A Nanobody on the Helical Face of a PadR Family Regulator

The surface covered by this nanobody was a helical patch on a PadR family transcriptional regulator from an unclassified member of the Bacillota. It joined residues near the start of the chain to a longer stretch near its end.

The target, possibly one domain of the protein, had this sequence: MNIQFKKGVIELCVFSILSKKDHTAYELVKIISSSVKVPVGNLYPLLRHLTYEGLLETTMKEINGDSKKTYRLTKKGFEAKEIYLLEWQDIIYRVSNLIEED

The starting nanobody had this sequence: EVQLVESGGGLVQPGGSLRLSCAASGVTFSNNAMGWFRQAPGKGREFVATHRDYDGRGRTNYADSVKGRFTISRDNAGNSVYLQMNSLRAEDTAVYYCLFYNLDGGFFGGGEPYWGQGTQVTVSS

Predicted complex (target, then binder):
């Protein structure tokens, strides 16, 4: 399995979820795992990398009396999401075309 | 080196139309997408539309705010992209940037974006 491809799919999922609403890392893992039925693993290294790249930002939000780190998609992150979608559509189209050769 | 030349911006009244053009030169990449983003004063750059050609068929994507009013198209050679903007509104006022995105990297985040310098669109009565 291509580790880079799996990482890219998970990044697109993270971008897409955060484009609608801010979430904690726990919520992101829960949503992605339940939706795509793929082992997600520890998402924190990915979220930290995306934050370092300026694609995500964090705030501390009080949730049920606890201060929890919440992720938000930045303006640069919204641009990256649309570009990742182009790349996703390209790969799916080309792979599908190769497979359906007949 | 890829170079993008944008044109067609201007001042127009609400309800009016404009057609933006973007010509790409120096293109050596066969696998690419073209499109438009826009930036209003004090705001981040926002997606408008993209066009990708799959074996003579175009696939387009639009921001919800412009669907039904804006149409992206691309010439036969694929080196120019156009944005037909109809039923323009005050909120469409922005600098419009042409995007050329090299998809040859094949990996998420592995492609290369090229941006134009922008063309101003002002919708004002």
């Amino acid at each position: 399995m291509n580790i880079q491809f799996k990482k890219g799919v998970i990044e697109l999922c993270v971008f897409s979820i955060l484009s609608k609403k801010d979430h904690t890392a726990y919520e992101l893992v829960k949503i992605i795992s339940s939706s795509v039925k793929v082992p997600v693993g520890n998402l924190y290294p990915l979220l930290r990398h995306l934050t370092y790249e300026g694609l995500l930002e964090t705030t501390m939000k009080e949730i049920n009396g606890d201060s929890k780190k919440t992720y938000r998609l930045t303006k640069k992150g919204f641009e990256a999401k649309e570009i990742y979608l182009l790349e996703w559509q390209d790969i799916i189209y080309r792979v599908s075309n190769l497979i359906e050769e007949d | 080196e890829v170079q993008l030349v944008e044109s067609g911006g201007g001042l127009v009244q609400p309800g009016g139309s404009l057609r933006l053009s973007c010509a790409a030169s120096g293109v050596t990449f066969s696998n690419n997408a073209m499109g438009w983003f826009r930036q209003a004063p004090g705001k981040g750059r926002e997606f408008v539309a993209t066009h990708r050609d799959y074996d003579g068929r175009g696939r387009t994507n639009y921001a919800d705010s412009v669907k039904g009013r804006f149409t992206i198209s691309r010439d036969n050679a694929g080196n120019s992209v156009y944005l037909q903007m109809n039923s323009l509104r005050a909120e469409d006022t922005a600098v419009y940037y042409c995007l050329f995105y090299n998809l040859d990297g094949g990996f998420f985040g592995g492609g290369e974006p090229y941006w134009g310098q922008g063309t101003q669109v002002t919708v004002s009565s």

All structures and binding effects here were plausible guesses from computation, not measurements. Numbering ran sequentially along each chain, without an antibody scheme. Each step altered the binder and was compared with the incumbent, the best design up to then.

The first step was F107→Y in CDR3. The phenylalanine's contacts were unknown, since the starting design could not be placed reliably. Taken on its own, the replacement appeared to favor predicted binding, and it was kept. The tyrosine lay against target E87, D90 and I91 and hydrogen-bonded to D90, so its hydroxyl probably supplied an anchor that phenylalanine lacked.

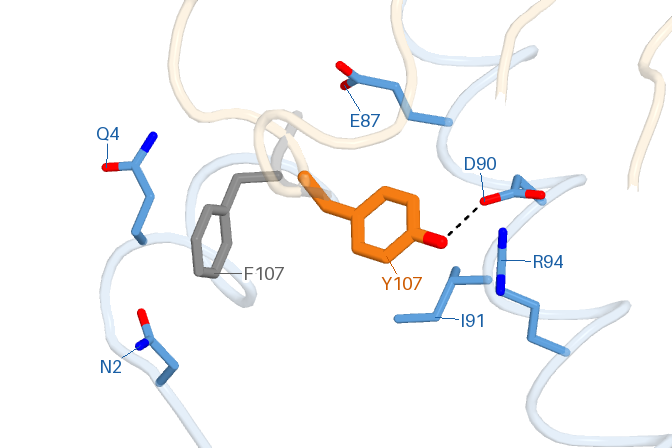
F107→Y near target E87, D90, I91 and R94, with the old side chain gray, the new one orange and target residues blue. Only one of the repeated predictions is pictured each time, with dashes for its possible hydrogen bonds; some don't hold up in repeat predictions, and the text doesn't count them.

Next came F108→I. The phenylalanine rested among target F5, G8, V9, Y84 and E87, its backbone hydrogen-bonded to Q4 and E87. With isoleucine, the binder was predicted to hold the target far less firmly. No dependable arrangement remained, perhaps because a short, branched chain could not fill the ring's pocket.

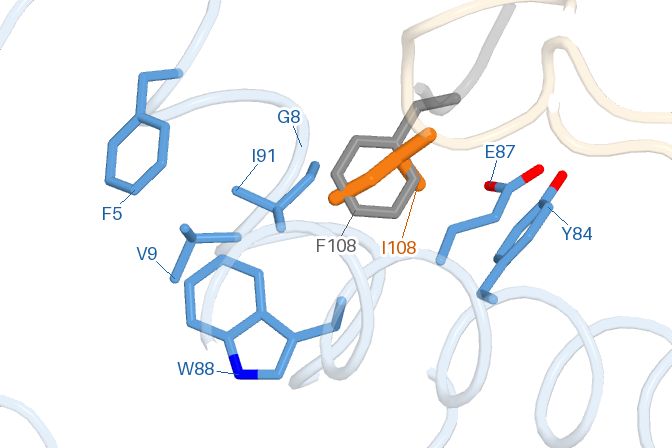
F108→I among target F5, G8, V9, Y84, W88 and I91.

G106→T altered a glycine that grazed target E87. This binder underperformed the incumbent in predicted binding, and its placement became uncertain. So slight a contact explained little, though the loop may have needed glycine's flexibility.

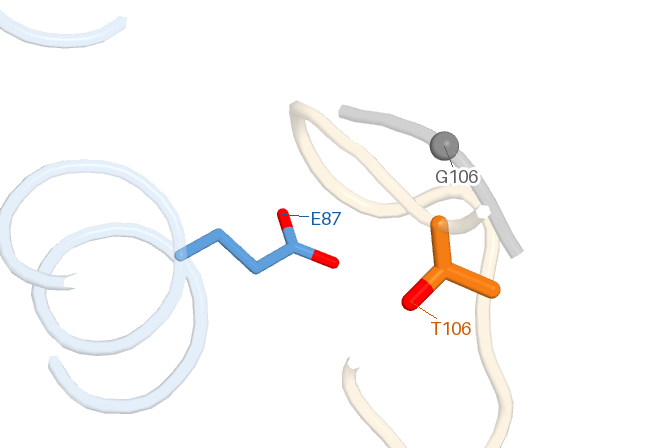
G106→T beside target E87.

L103→V shortened a side chain lying against target D90. The replacement appeared to impair modeled binding and left the complex ill defined. Valine, branching closer to the backbone, may have lacked the necessary reach.

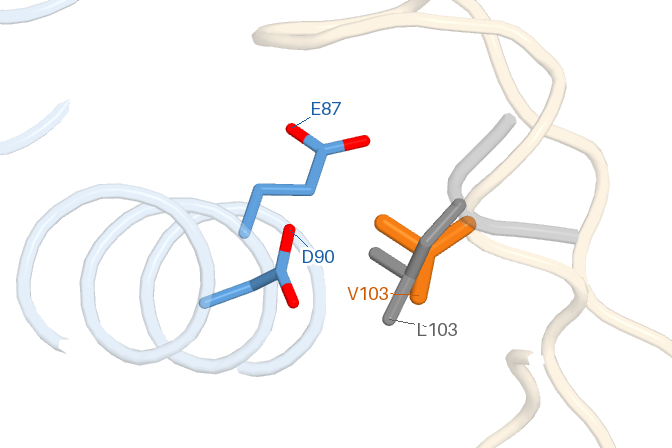
L103→V near target E87 and D90.

Y107→I removed the ring that met target E87, D90 and I91. It was expected to make binding much weaker, and no clear binding mode emerged. Isoleucine offered neither a flat face nor a hydroxyl for D90, and both losses probably mattered.

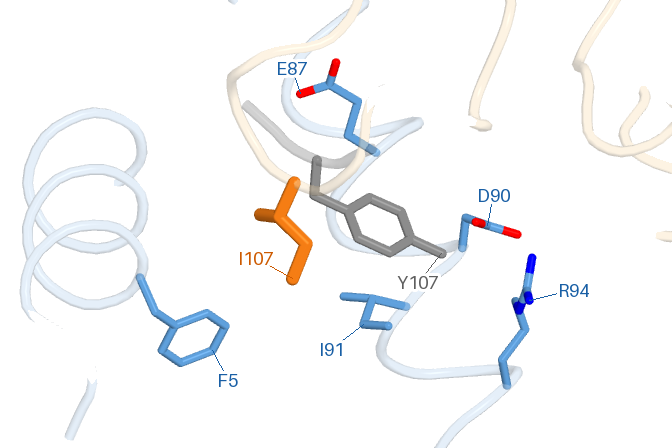
Y107→I near target E87, D90, I91 and R94.

In CDR2, R59→L replaced an arginine resting on target Y93. By itself it appeared neutral for predicted binding, and the arginine stayed. Leucine only brushed Y93, while binder F108 gained contact with target I91. The charge at position 59 seemed dispensable.

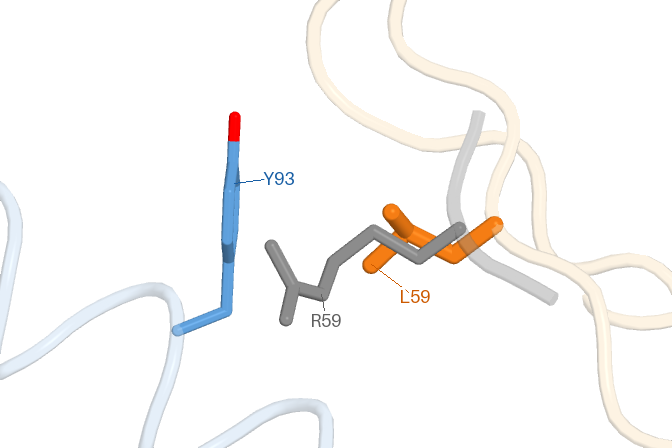
R59→L beside target Y93.

Y107→D put an acid in place of the tyrosine bonded to target D90. The modeled binder held the target less firmly and had no settled position. Besides losing the ring, it probably suffered repulsion from target E87 and D90.

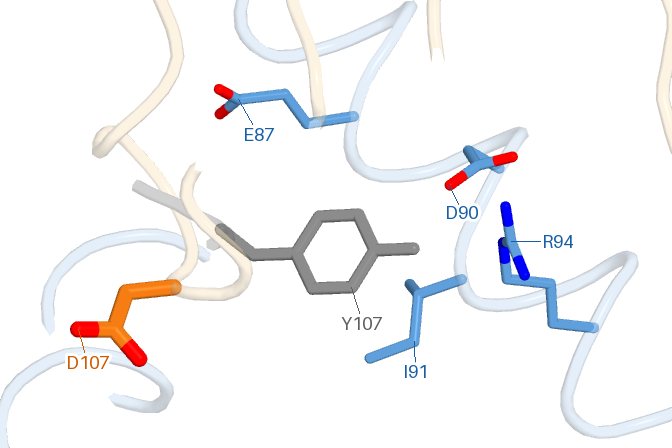
Y107→D laid onto the incumbent's pose, near target E87, D90, I91 and R94.

R57→Y changed a CDR2 residue that scarcely reached target Y93. The variant fell short of the incumbent in predicted binding and could not be positioned with confidence. The faint original contact did not account for this.

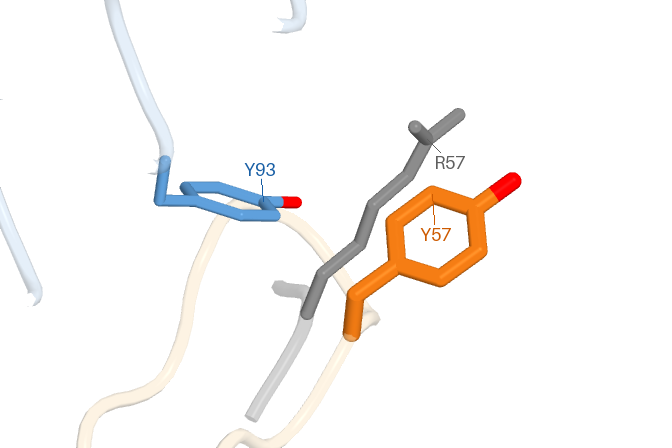
R57→Y laid onto the incumbent's pose, beside target Y93.

L99→E, at the base of CDR3, replaced a leucine touching target I83. It appeared to impair computed binding severely, leaving no trustworthy complex. A charge was presumably costly in these nonpolar surroundings.

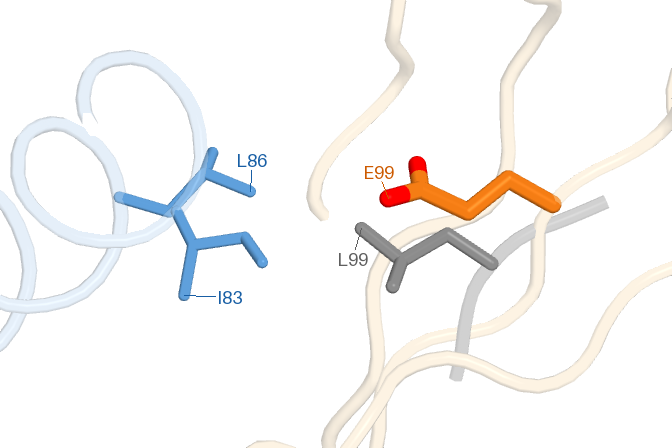
L99→E near target I83 and L86.

F108→Y added a hydroxyl to the ring seated by target F5, G8, V9 and Y84. Binding was expected to be weaker, and the placement became doubtful. The loss was smaller than with isoleucine, suggesting a pocket that preferred a ring but poorly accommodated a polar tip.

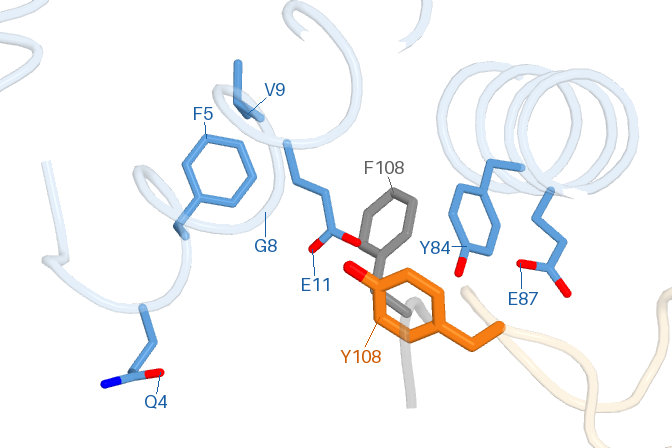
F108→Y among target F5, G8, V9, E11 and Y84.

One step combined R52→I, Y101→I and Y107→L. Binder R52 touched target L86 and Q89 and formed a salt bridge with D90. Binder Y101 lay on target I83 and hydrogen-bonded to E87, while Y107 bonded to D90. Together the replacements appeared strongly to disfavor predicted binding, with no stable placement. Polar links to both acids were removed at once, so no single replacement could be blamed.

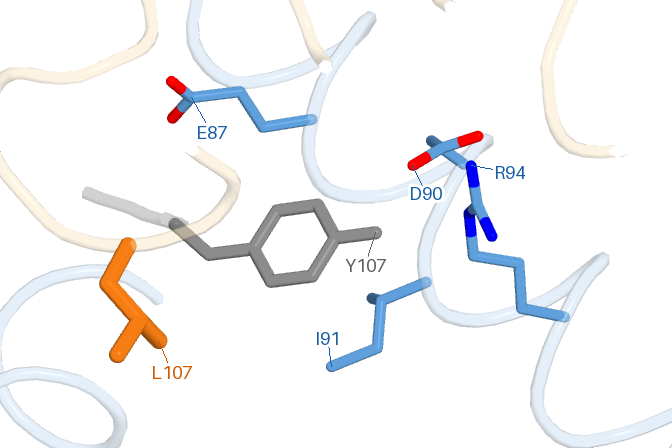
Y107→L laid onto the incumbent's pose, near target E87, D90, I91 and R94.

Y107→R offered a positive charge where tyrosine met target E87, D90 and I91. The binder was predicted to grip less firmly, and its orientation was unresolved. Complementary charge apparently could not substitute for a ring with a well-placed hydroxyl.

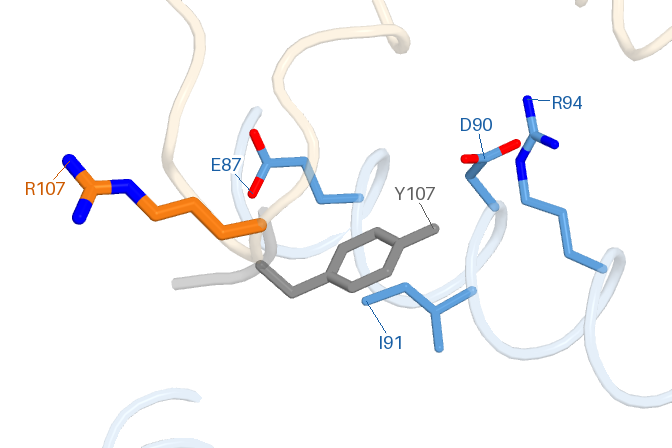
Y107→R near target E87, D90, I91 and R94.

G109→L enlarged a residue in glancing contact with target Q4. This design trailed the incumbent in modeled binding and lacked a convincing fit. Leucine may have crowded the loop beside binder F108.

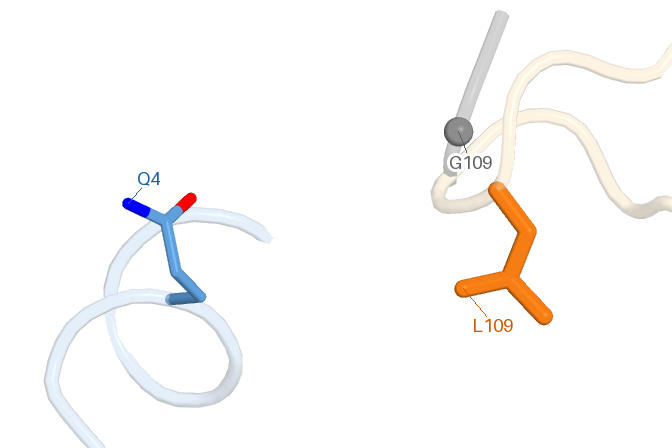
G109→L beside target Q4.

Y101→R replaced the tyrosine that lay on target I83 and E87 and hydrogen-bonded to the latter. It appeared to impair predicted binding greatly, and no reliable complex formed. Arginine could in principle pair with E87, but probably could not cover I83 as the ring had.

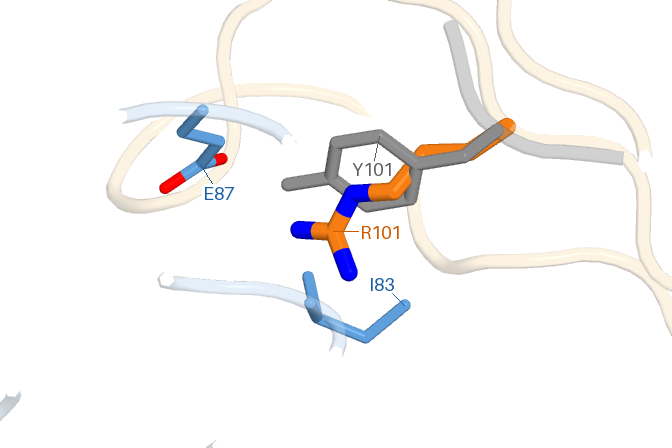
Y101→R laid onto the incumbent's pose, near target I83 and E87.

G111→R changed a glycine with no steady target contact. It was expected to make binding tighter, and this design became the incumbent. The arginine formed a salt bridge with target E87, plausibly helping because it added a partner while sparing both tyrosines. Binder D104 also gained a salt bridge to target R94, and the F108 backbone a hydrogen bond to target Y84. Binder N31 lost its hydrogen bond to R94, and L99 eased away from target I83.

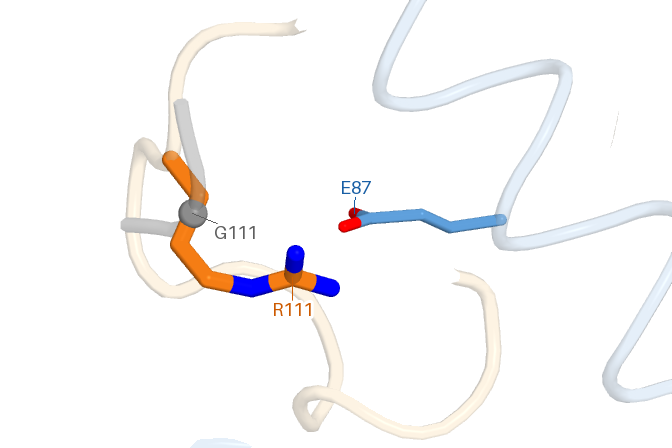
G111→R beside target E87.

R57→H, L99→F and Y107→L came together. The old residues respectively skimmed target Y93, skimmed I83, and met E87, D90 and I91. The set appeared heavily to disfavor computed binding, leaving the placement undetermined. Losing Y107 was a likely contributor, given the earlier steps, but its share was not isolated.

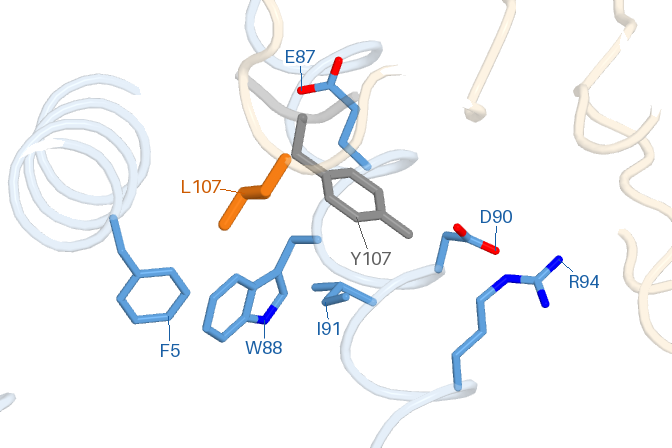
Y107→L near target F5, E87, W88, D90, I91 and R94.

Another step joined T50→F, N102→D and G109→A. Binder T50 touched target L86, N102 had no lasting contact, and G109 grazed target Q4. With these, the binder was predicted to hold the target more firmly, and all three were carried forward. F50 lay on L86, D102 still had no steady partner, and A109 grazed Q4. Binder L103 gained contact with L86, while R52 lost its salt bridge to target D90. Better burial of L86 was a plausible cause, though no replacement could be credited individually.

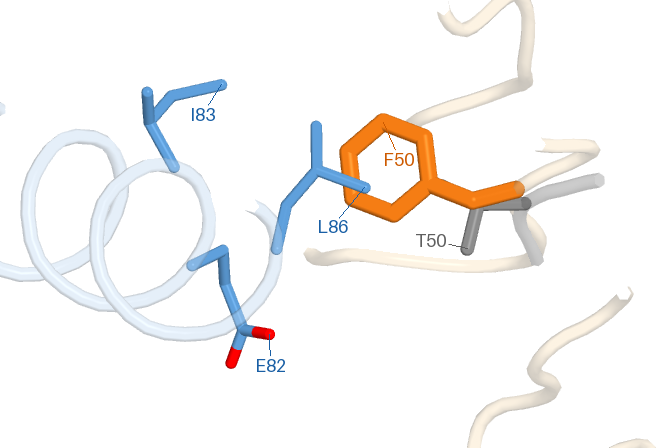
T50→F near target E82, I83 and L86.

L99→H, Y101→P and G110→L followed. Binder L99 and G110 lightly touched target I83 and Y84 respectively, whereas Y101 covered I83, L86 and E87 and hydrogen-bonded to E87. The variant fell far below the incumbent in predicted binding and had no credible placement. Proline removed the ring and restricted the backbone, but the other replacements may also have contributed.

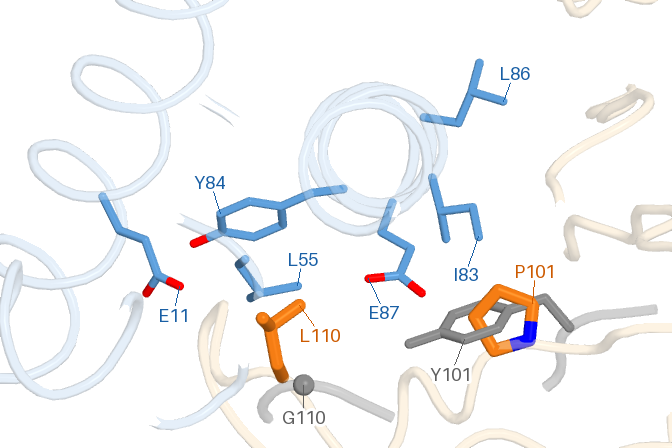
Y101→P and G110→L near target I83, Y84, L86 and E87.

R52→I was then tried alone, where arginine touched target L86 and Q89. It appeared to leave modeled binding unaffected and was not retained. Isoleucine kept the L86 contact, and binder R59 gained a salt bridge to target D90, perhaps offsetting the lost contact with Q89.

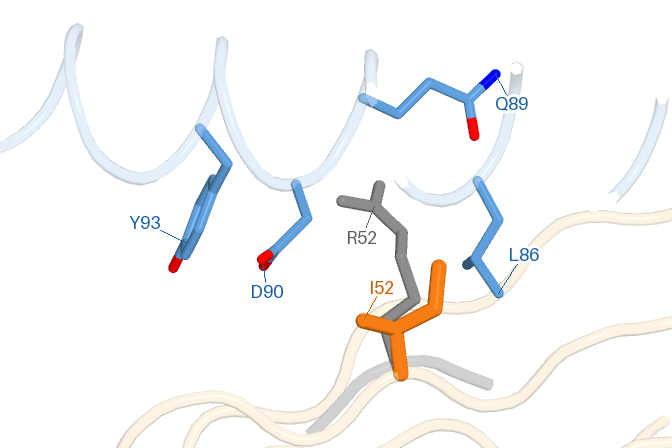
R52→I near target L86, Q89, D90 and Y93.

The best design overall carried T50→F, N102→D, F107→Y, G109→A and G111→R. It was predicted to bind far better than the start, although its interface was modeled with only moderate confidence.

Its sequence was: EVQLVESGGGLVQPGGSLRLSCAASGVTFSNNAMGWFRQAPGKGREFVAFHRDYDGRGRTNYADSVKGRFTISRDNAGNSVYLQMNSLRAEDTAVYYCLFYDLDGGYFAGREPYWGQGTQVTVSS

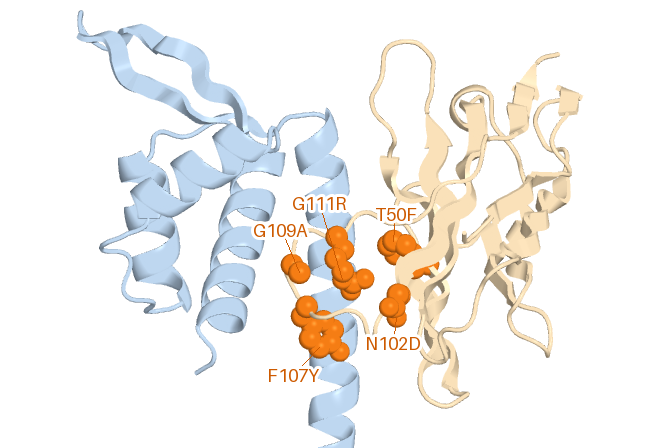
The final complex, with the target pale blue, the binder pale orange and side chains that differ from the start as orange spheres.

The predictions favored three aromatic residues in CDR3. Binder F108 supplied a nonpolar ring among target F5, G8, Y84, W88 and I91, while Y101 and Y107 combined packing with hydrogen bonds to target E87 and D90 respectively. Around them, binder R111, D104 and framework R45 paired with target E87, R94 and E79. Binder F50 and L103 helped cover target L86, and framework F37 and F47 lay against target E82. Positions 52 and 59 each tolerated an aliphatic side chain.

The predictions argued against exchanging the three aromatics for aliphatic or charged residues, or adding a hydroxyl at 108. They also disfavored an acid at 99, valine at 103, tyrosine at 57, threonine at 106 and leucine at 109. On this partly acidic surface, they favored positive charge placed alongside the aromatic contacts, with the rings left intact.